Designing a small helical binder for ribosome-binding factor A

A phenylalanine on a target loop stands out at this site, with several binder side chains gathered around it. The target is ribosome-binding factor A from Verrucomicrobiota, and the binder is a 70-residue miniprotein with two helices. Every structure and every effect on binding here is a computer prediction, with nothing measured.

Target sequence: MTTRAIRVSEVIRRELSWCFQREVELEGLVLTISAVETSADLKEASIFVSLFDASIPEENLLMILNRHRNEWQKWIGKRLQSKFTPRLTFKIDNSLDRGDRVLRLIEELDKETNTDS

Starting binder: SLEEKLERYAEKFKKYTELAREALERAEEKNASEEIQAEIYNQLLNYAFQFRSLQRAIPRLRRKKAEEAQ

The predicted pose of the binder on its target:
Amino acid sequence: MTTRAIRVSEVIRRELSWCFQREVELEGLVLTISAVETSADLKEASIFVSLFDASIPEENLLMILNRHRNEWQKWIGKRLQSKFTPRLTFKIDNSLDRGDRVLRLIEELDKETNTDS
Amino acid sequence: SLEEKLERYAEKFKKYTELAREALERAEEKNASEEIQAEIYNQLLNYAFQFRSLQRAIPRLRRKKAEEAQ
């Protein structure tokens, strides 16, 4: 992911967290944004959401999120310093343990070092 | 319980945040590519955000239960 895509992801993560906190349909749910992945062309963003309590089915959570997608895209667009707003795609993150990505990055770093030596 | 689950995951995300921070420091010291450093930084942000989110949720859950018990 490019540096610019990471900065856009950070704005989306922050602003969506604000939107979630204000949303009555999400009140009482314990959820977090586990990742935001913005495309290199900045036109699309995948939002991975984890639900920690079993108060509603994950598919119902997705329906709630999708109902507000257009509203939240407008909110985020006002906060982005770019001429366009990425299209948001909400995904339920079934793996609450994404530590394997960090371990893989460490392994890649070790491979790069060994190759150079 | 839900509180115990949140505490377990908060500790896990705290550990992943620390691992990602250490990996970024190693990548910077080794002059890894900008792409690798950016990916590690993004994971650091993801874990730190999740850790903070759960840290905020736990006290809110406790206060809500205390208010309901009166």
């Amino acid at each position: 992911m490019t540096t610019r895509a990471i900065r856009v992801s950070e704005v989306i993560r922050r602003e969506l967290s604000w939107c979630f906190q204000r949303e009555v349909e999400l009140e009482g749910l314990v959820l977090t944004i586990s990742a935001v992945e913005t495309s290199a062309d900045l036109k699309e963003a995948s939002i991975f959401v984890s639900l920690f309590d079993a108060s509603i089915p994950e598919e119902n959570l997705l329906m709630i999120l999708n109902r507000h997608r257009n509203e939240w895209q407008k909110w985020i667009g006002k906060r982005l310093q770019s001429k366009f707003t990425p299209r948001l795609t909400f995904k339920i993150d079934n793996s609450l343990d994404r530590g394997d990505r960090v371990l893989r990055l460490i392994e890649e770093l070790d491979k790069e070092t060994n190759t150079d030596s | 319980s839900l509180e115990e689950k949140l505490e377990r995951y908060a500790e896990k995300f705290k550990k992943y945040t620390e691992l990602a921070r250490e990996a970024l420091e190693r990548a910077e010291e080794k002059n890894a590519s900008e792409e690798i450093q950016a990916e590690i930084y993004n994971q650091l942000l993801n874990y730190a955000f999740q850790f903070r989110s759960l840290q905020r949720a736990i006290p809110r859950l406790r206060r809500k239960k205390a208010e309901e018990a009166q």

That phenylalanine is the target's F52. The site also takes in the target's first helix (I6, E10, R13), a strand (T32 to V36) and a helical stretch near the C-terminus (V102, L105, L109). Each design is built on the running best and compared with it.

1. Does A20D render the binder less effective at binding the target? Yes, it is predicted to be less effective, so we keep the starting design. On the binder's first helix, alanine and aspartate alike only graze target V102, while nearby contacts with target R101, L105 and L109 disappear. A charge probably sits poorly beside this greasy surface.

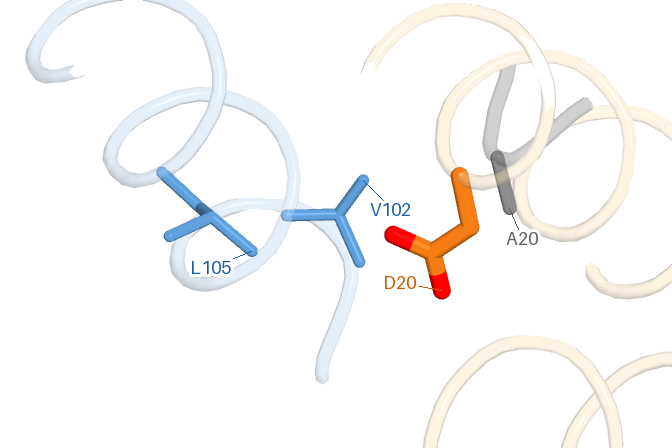
A20D near target V102 and L105, with the old side chain gray, the new one orange and target residues blue, as in every close-up. In every panel, a dashed line is a polar contact in that particular model; the text goes by what most predictions agree on, which may be fewer bonds.

2. Is K12R harmful or helpful to the complex? Neither; it is predicted to be roughly neutral, and we leave it behind. The first-helix lysine brushes target D97, and arginine brushes both L96 and D97. The charge stays the same, and no firm contact forms.

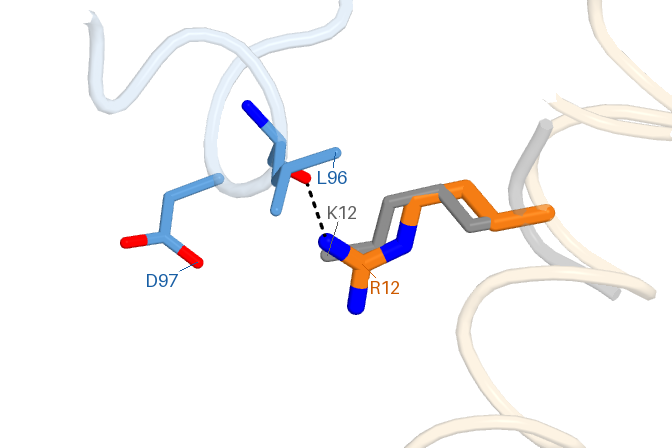
K12R beside target L96 and D97.

3. With Y47L, does the binder become less sticky toward the target? No, it is predicted to become stickier, and this is the new running best. The second-helix tyrosine lies against target R98 and V102 and hydrogen-bonds to the backbone of R98 and G99. Leucine keeps only the V102 contact, while binder Q50 moves its hydrogen bond from target S34 to T32. A smaller nonpolar group may let the helix settle more comfortably, even at the cost of hydrogen bonds.

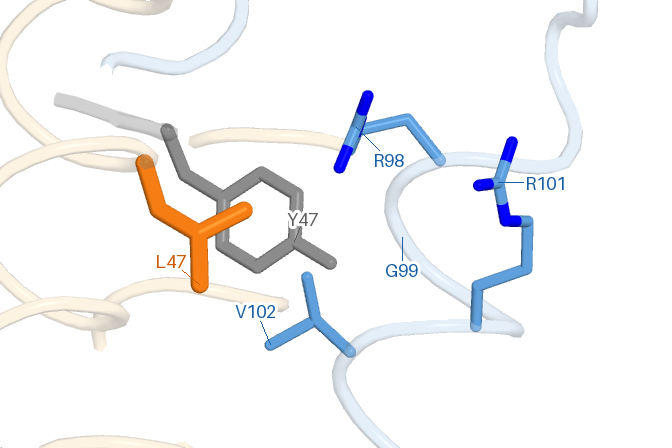
Y47L with target R98, G99, R101 and V102.

4. Is the Y41N variant expected to keep, gain or lose binding? It is likely to lose a great deal, and we discard it. The second-helix tyrosine rests on target I6, whereas asparagine finds no lasting partner. Binder contacts with target M1 and T32 also go. The broad ring seems to provide cover for I6 that a short amide cannot.

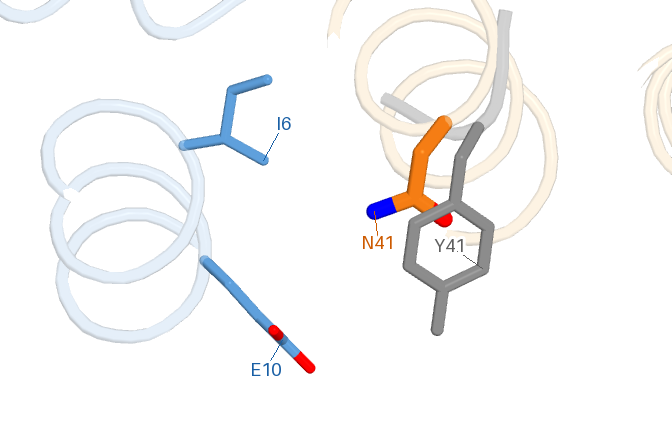
Y41N near target I6 and E10.

5. What does I40L do to the interaction? Nothing notable; it is predicted to hold, and we stay with isoleucine. This second-helix position trades target L109 for L105. The binder's loop residue S33 gains hydrogen bonds to target E112, but contacts with M1 and T32 lapse. Either branched hydrocarbon apparently suits this leucine-lined face.

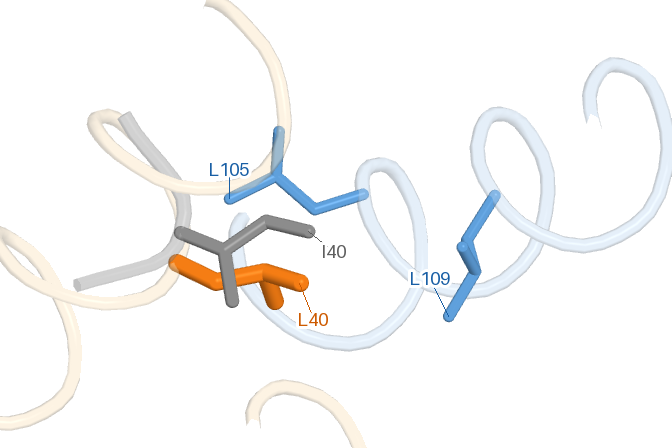
I40L alongside target L105 and L109.

6. Do A32L and F49L together make the binder less effective? Yes, far less in the prediction, and neither goes forward. Beforehand, A32 in the binder's loop has no stable contact, while F49 on the second helix lies across target R13 and S17. Afterward the binder cannot be placed with confidence, so we have no new contacts to read. Losing a flat ring against arginine could be costly, but the pair does not separate the two changes.

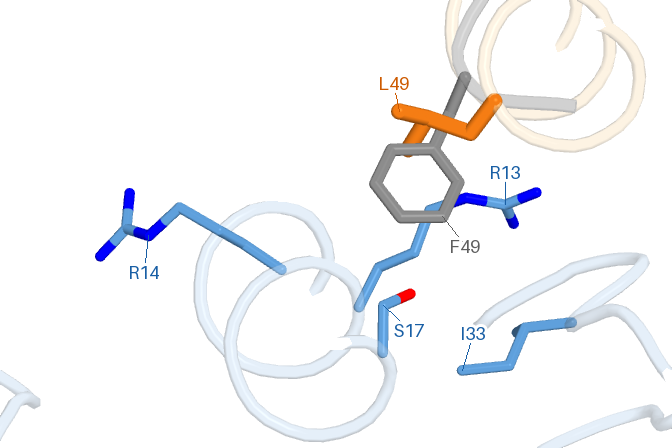
F49L with target R13, R14, S17 and I33.

7. Is A38N harmful or helpful? Helpful, by prediction, and it joins Y47L in the running best. Early in the second helix, alanine hardly reaches target M1 and I6. Asparagine rests against I6 and hydrogen-bonds to the backbone of M1. Its extra reach and polar tip plausibly suit a chain end where backbone groups are free to pair.

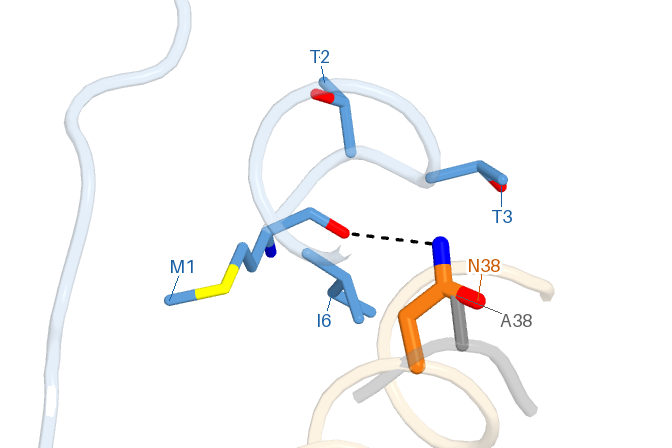
A38N beside target M1, T2, T3 and I6.

8. With Y16Q and S33G, does the binder become less sticky? No, it is predicted to be about equally sticky, and we take neither change. Glutamine on the first helix meets target G99 just as tyrosine does, suggesting that the ring is dispensable. In the binder's loop, serine has no regular partner and glycine only skims target E112.

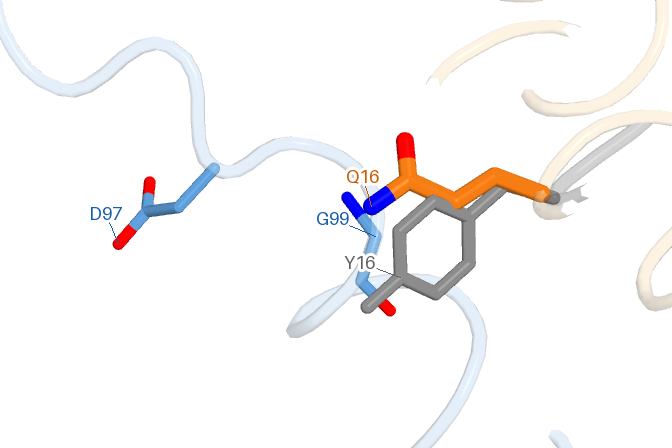
Y16Q near target D97 and G99.

9. Should we expect L19F with A32L to keep, gain or lose binding? The pair is likely to keep it, leaving the running best unchanged. On the first helix, phenylalanine reaches target L103 and I106, where leucine has no steady contact. Binder position 32 stays at the fringe of target L109, and binder E39 leaves target L105. So added contact need not bring a gain. Since A32L is tolerated here, F49L becomes the likelier cause in design 6, though the backgrounds differ.

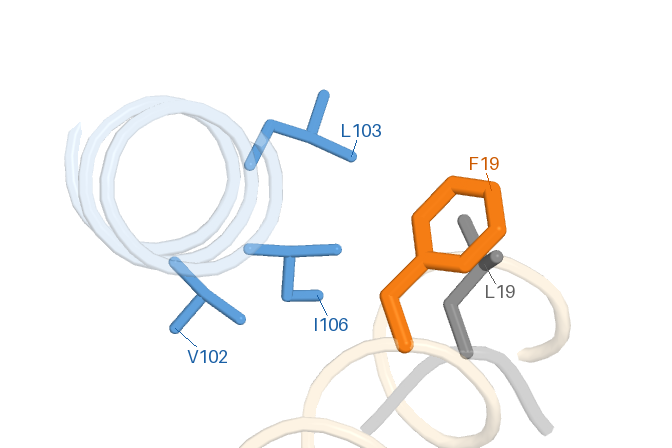
L19F with target V102, L103 and I106.

10. What do Y16L and Q50I do to the interaction? They are predicted to tighten it, and both enter the running best. Leucine keeps the first helix's contact with target G99. On the second helix, isoleucine gives up glutamine's hydrogen bond to target T32 but stays against S34. Binder K12 gains a salt bridge to target D100 and binder F13 meets target L96, while a few other contacts fade. Compact nonpolar side chains may fit these spots better, although we cannot divide the credit.

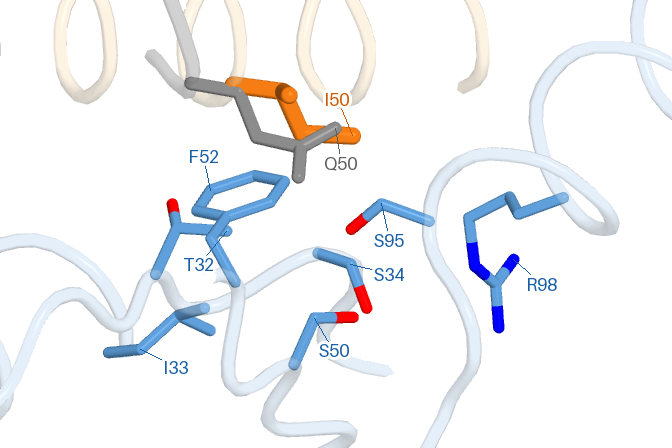
Q50I among target T32, I33, S34, F52 and R98.

11. Does I50T render the binder less effective? Yes, much less in the prediction, so isoleucine stays. Where isoleucine sits firmly on target S34, threonine only brushes T32, I33, S34 and F52. Both are branched, but threonine is smaller and more polar. Since the longer glutamine also reaches S34, filling the space over this strand is probably what matters.

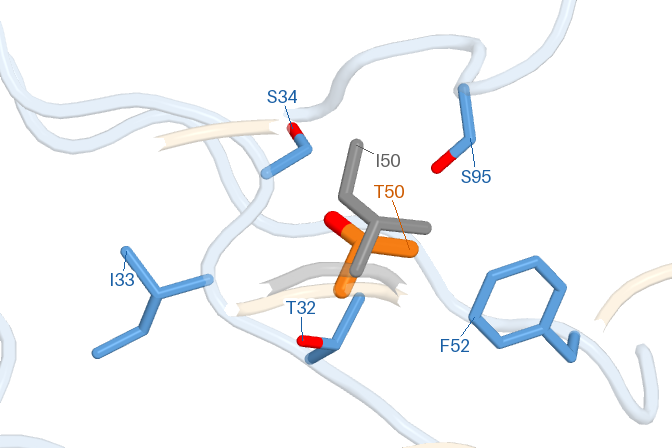
I50T facing target T32, I33, S34 and F52.

12. Is N46D harmful or helpful to the complex? Harmful, as modelled, and we keep asparagine. This second-helix residue stays on target A35, and its hydrogen bond to target R13 becomes a salt bridge, while binder K12 loses its bridge to target D100. Stripping water from a charged group may cost more than the new pairing repays.

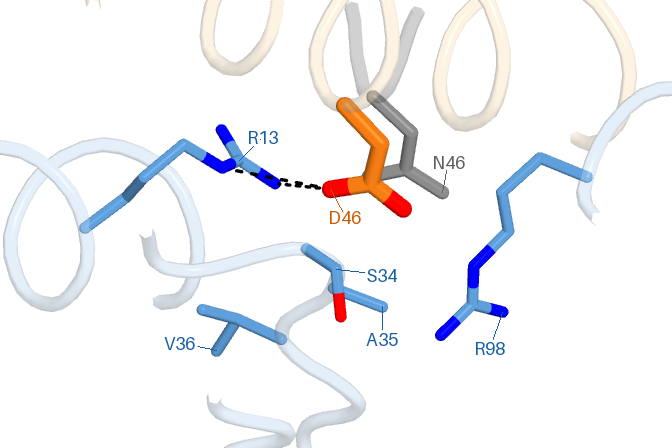
N46D with target R13, S34, A35 and R98.

13. With L2E and F13L, does the binder become less sticky? Yes, it is predicted to be far less sticky, and both first-helix changes are dropped. Leucine at position 2 leans on target D53, but glutamate scarcely reaches it. Position 13 loses its hold on target S95 and L96, and binder Y9 comes off target F52. Like charges repelling and the loss of a large ring are both plausible causes.

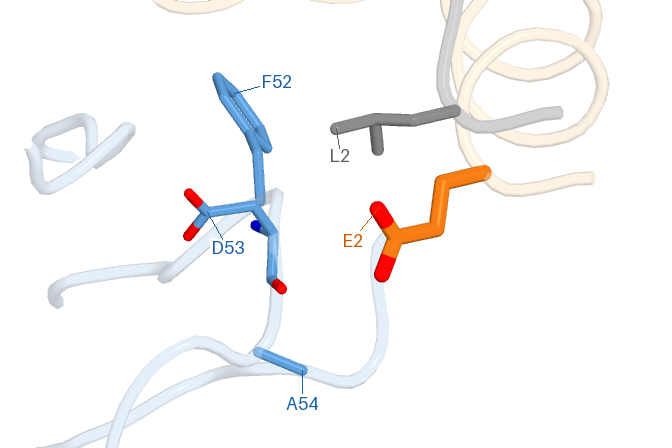
L2E near target F52, D53 and A54.

14. Is the S53N variant expected to keep, gain or lose binding? It is likely to lose binding, so serine remains. Both residues hydrogen-bond from the second helix to target T32, and asparagine also presses against it. Farther away, binder I36 and E39 lose target L109. The local contacts do not explain the loss, though extra bulk might shift the helix.

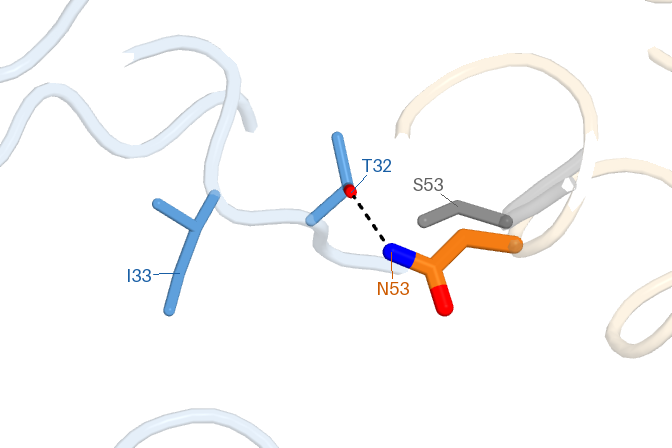
S53N beside target T32 and I33.

15. What do L2R and N42D do to the interaction? They are predicted to loosen it greatly, and we carry neither forward. Arginine keeps the contact with target D53 and adds a salt bridge. On the second helix, aspartate forms a bridge to target R13 but abandons asparagine's contacts with M1 and I6. Uncovering that nonpolar patch may outweigh the charge pairing, but either change could be responsible.

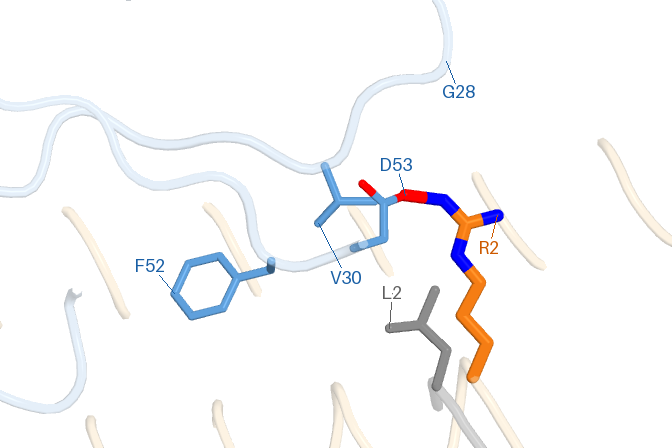
L2R with target G28, V30, F52 and D53.

16. Does K65A make the binder less effective? No, it is predicted to be about equally effective, and the running best stands. Near the end of the second helix, neither lysine nor alanine holds any contact with the target, so there is presumably little to gain or lose.

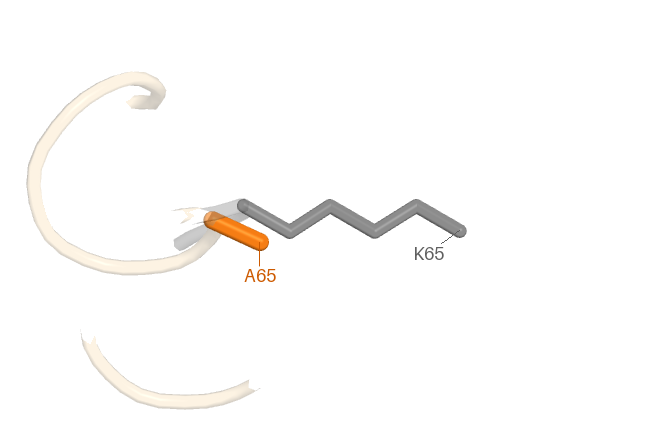
K65A, with no target residue close enough to be drawn.

17. Is Q43K harmful or helpful? The prediction is harmful, and we set it aside. The second-helix glutamine lies against target V102 and L105, while lysine settles on nothing. Binder L16 also leaves target G99 for I106. A positive charge may be unwelcome beside these nonpolar residues and the target's R101.

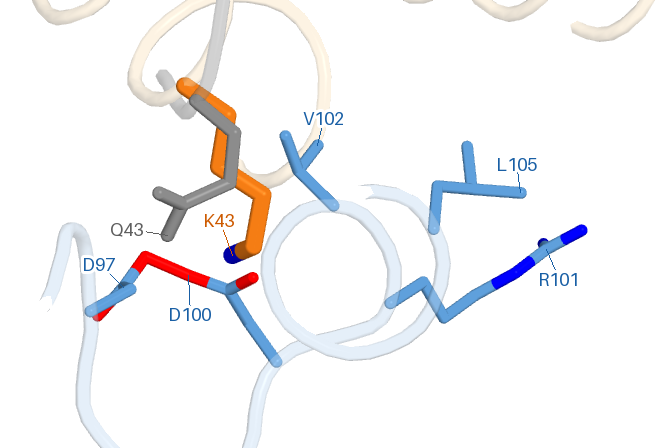
Q43K near target D100, R101, V102 and L105.

18. With A23N, does the binder become less sticky? Yes, it is predicted to be much less sticky, so alanine stays. That first-helix alanine lightly touches target I106 and D110. Asparagine pushes against I106, and binder I36 loses target L109. A larger polar group probably crowds a close, greasy meeting of helices.

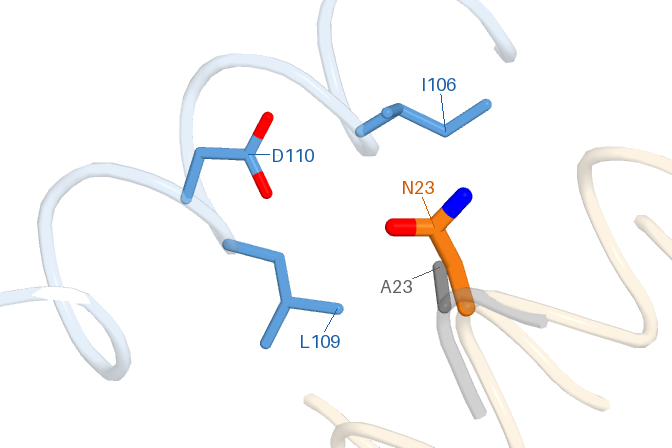
A23N facing target I106, L109 and D110.

19. Would we expect Q43S to keep, gain or lose binding? It is likely to keep it, and glutamine stays in place. Serine retains target V102 but not L105, while binder L19 and A23 come to rest on target I106. Set beside design 17, this suggests that the position tolerates a shorter side chain more readily than a positive charge.

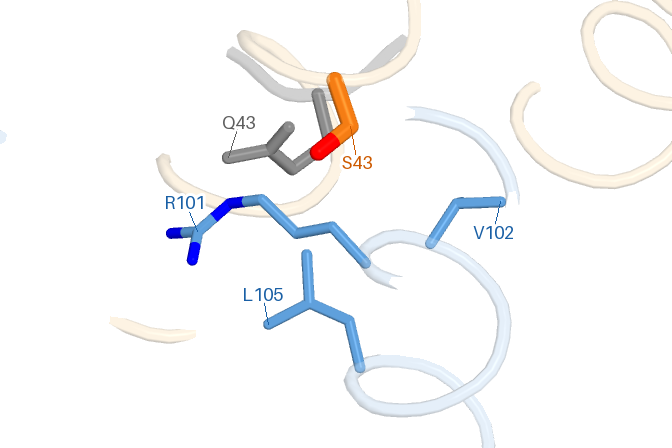
Q43S with target R101, V102 and L105.

The overall best is design 10, carrying Y16L, A38N, Y47L and Q50I. It is predicted to bind far better than the start, with a confidently modelled interface.

Final binder: SLEEKLERYAEKFKKLTELAREALERAEEKNASEEIQNEIYNQLLNLAFIFRSLQRAIPRLRRKKAEEAQ

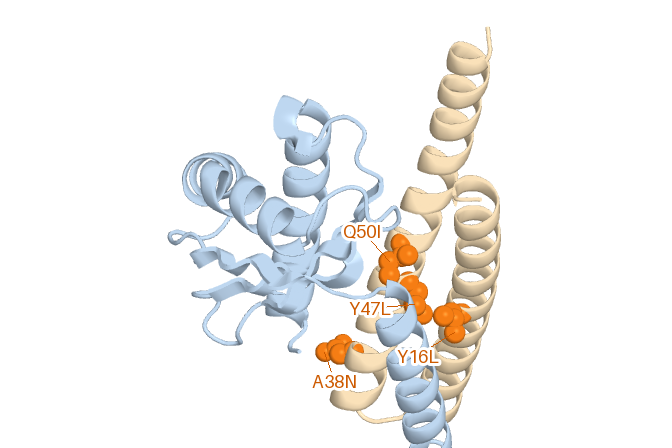
The final complex, with the target pale blue, the binder pale orange and side chains that differ from the start as orange spheres.

What, then, does this target want? The predictions favor a well-fitted, largely nonpolar surface centered on the binder's second helix: leucine at 47 against target V102, isoleucine at 50 over target S34, and tyrosine at 41 on target I6. Position 40 accepts either isoleucine or leucine. Binder L6, Y9 and L54 surround target F52, though they are never varied. Binder L2, F13, N42 and F49 look worth keeping, on the weaker evidence of paired changes.

For polar contacts, the predictions favor neutral side chains of modest size: asparagine at 38 by the target's N-terminus, asparagine at 46 for target R13, and serine at 53 for target T32. They favor alanine at 20 and 23, facing the target's C-terminal helix. They argue against aspartate at 20 or 46, lysine at 43, smaller polar residues at 41 or 50, and asparagine at 23 or 53. Here, a new salt bridge or an extra contact is no assurance of tighter predicted binding.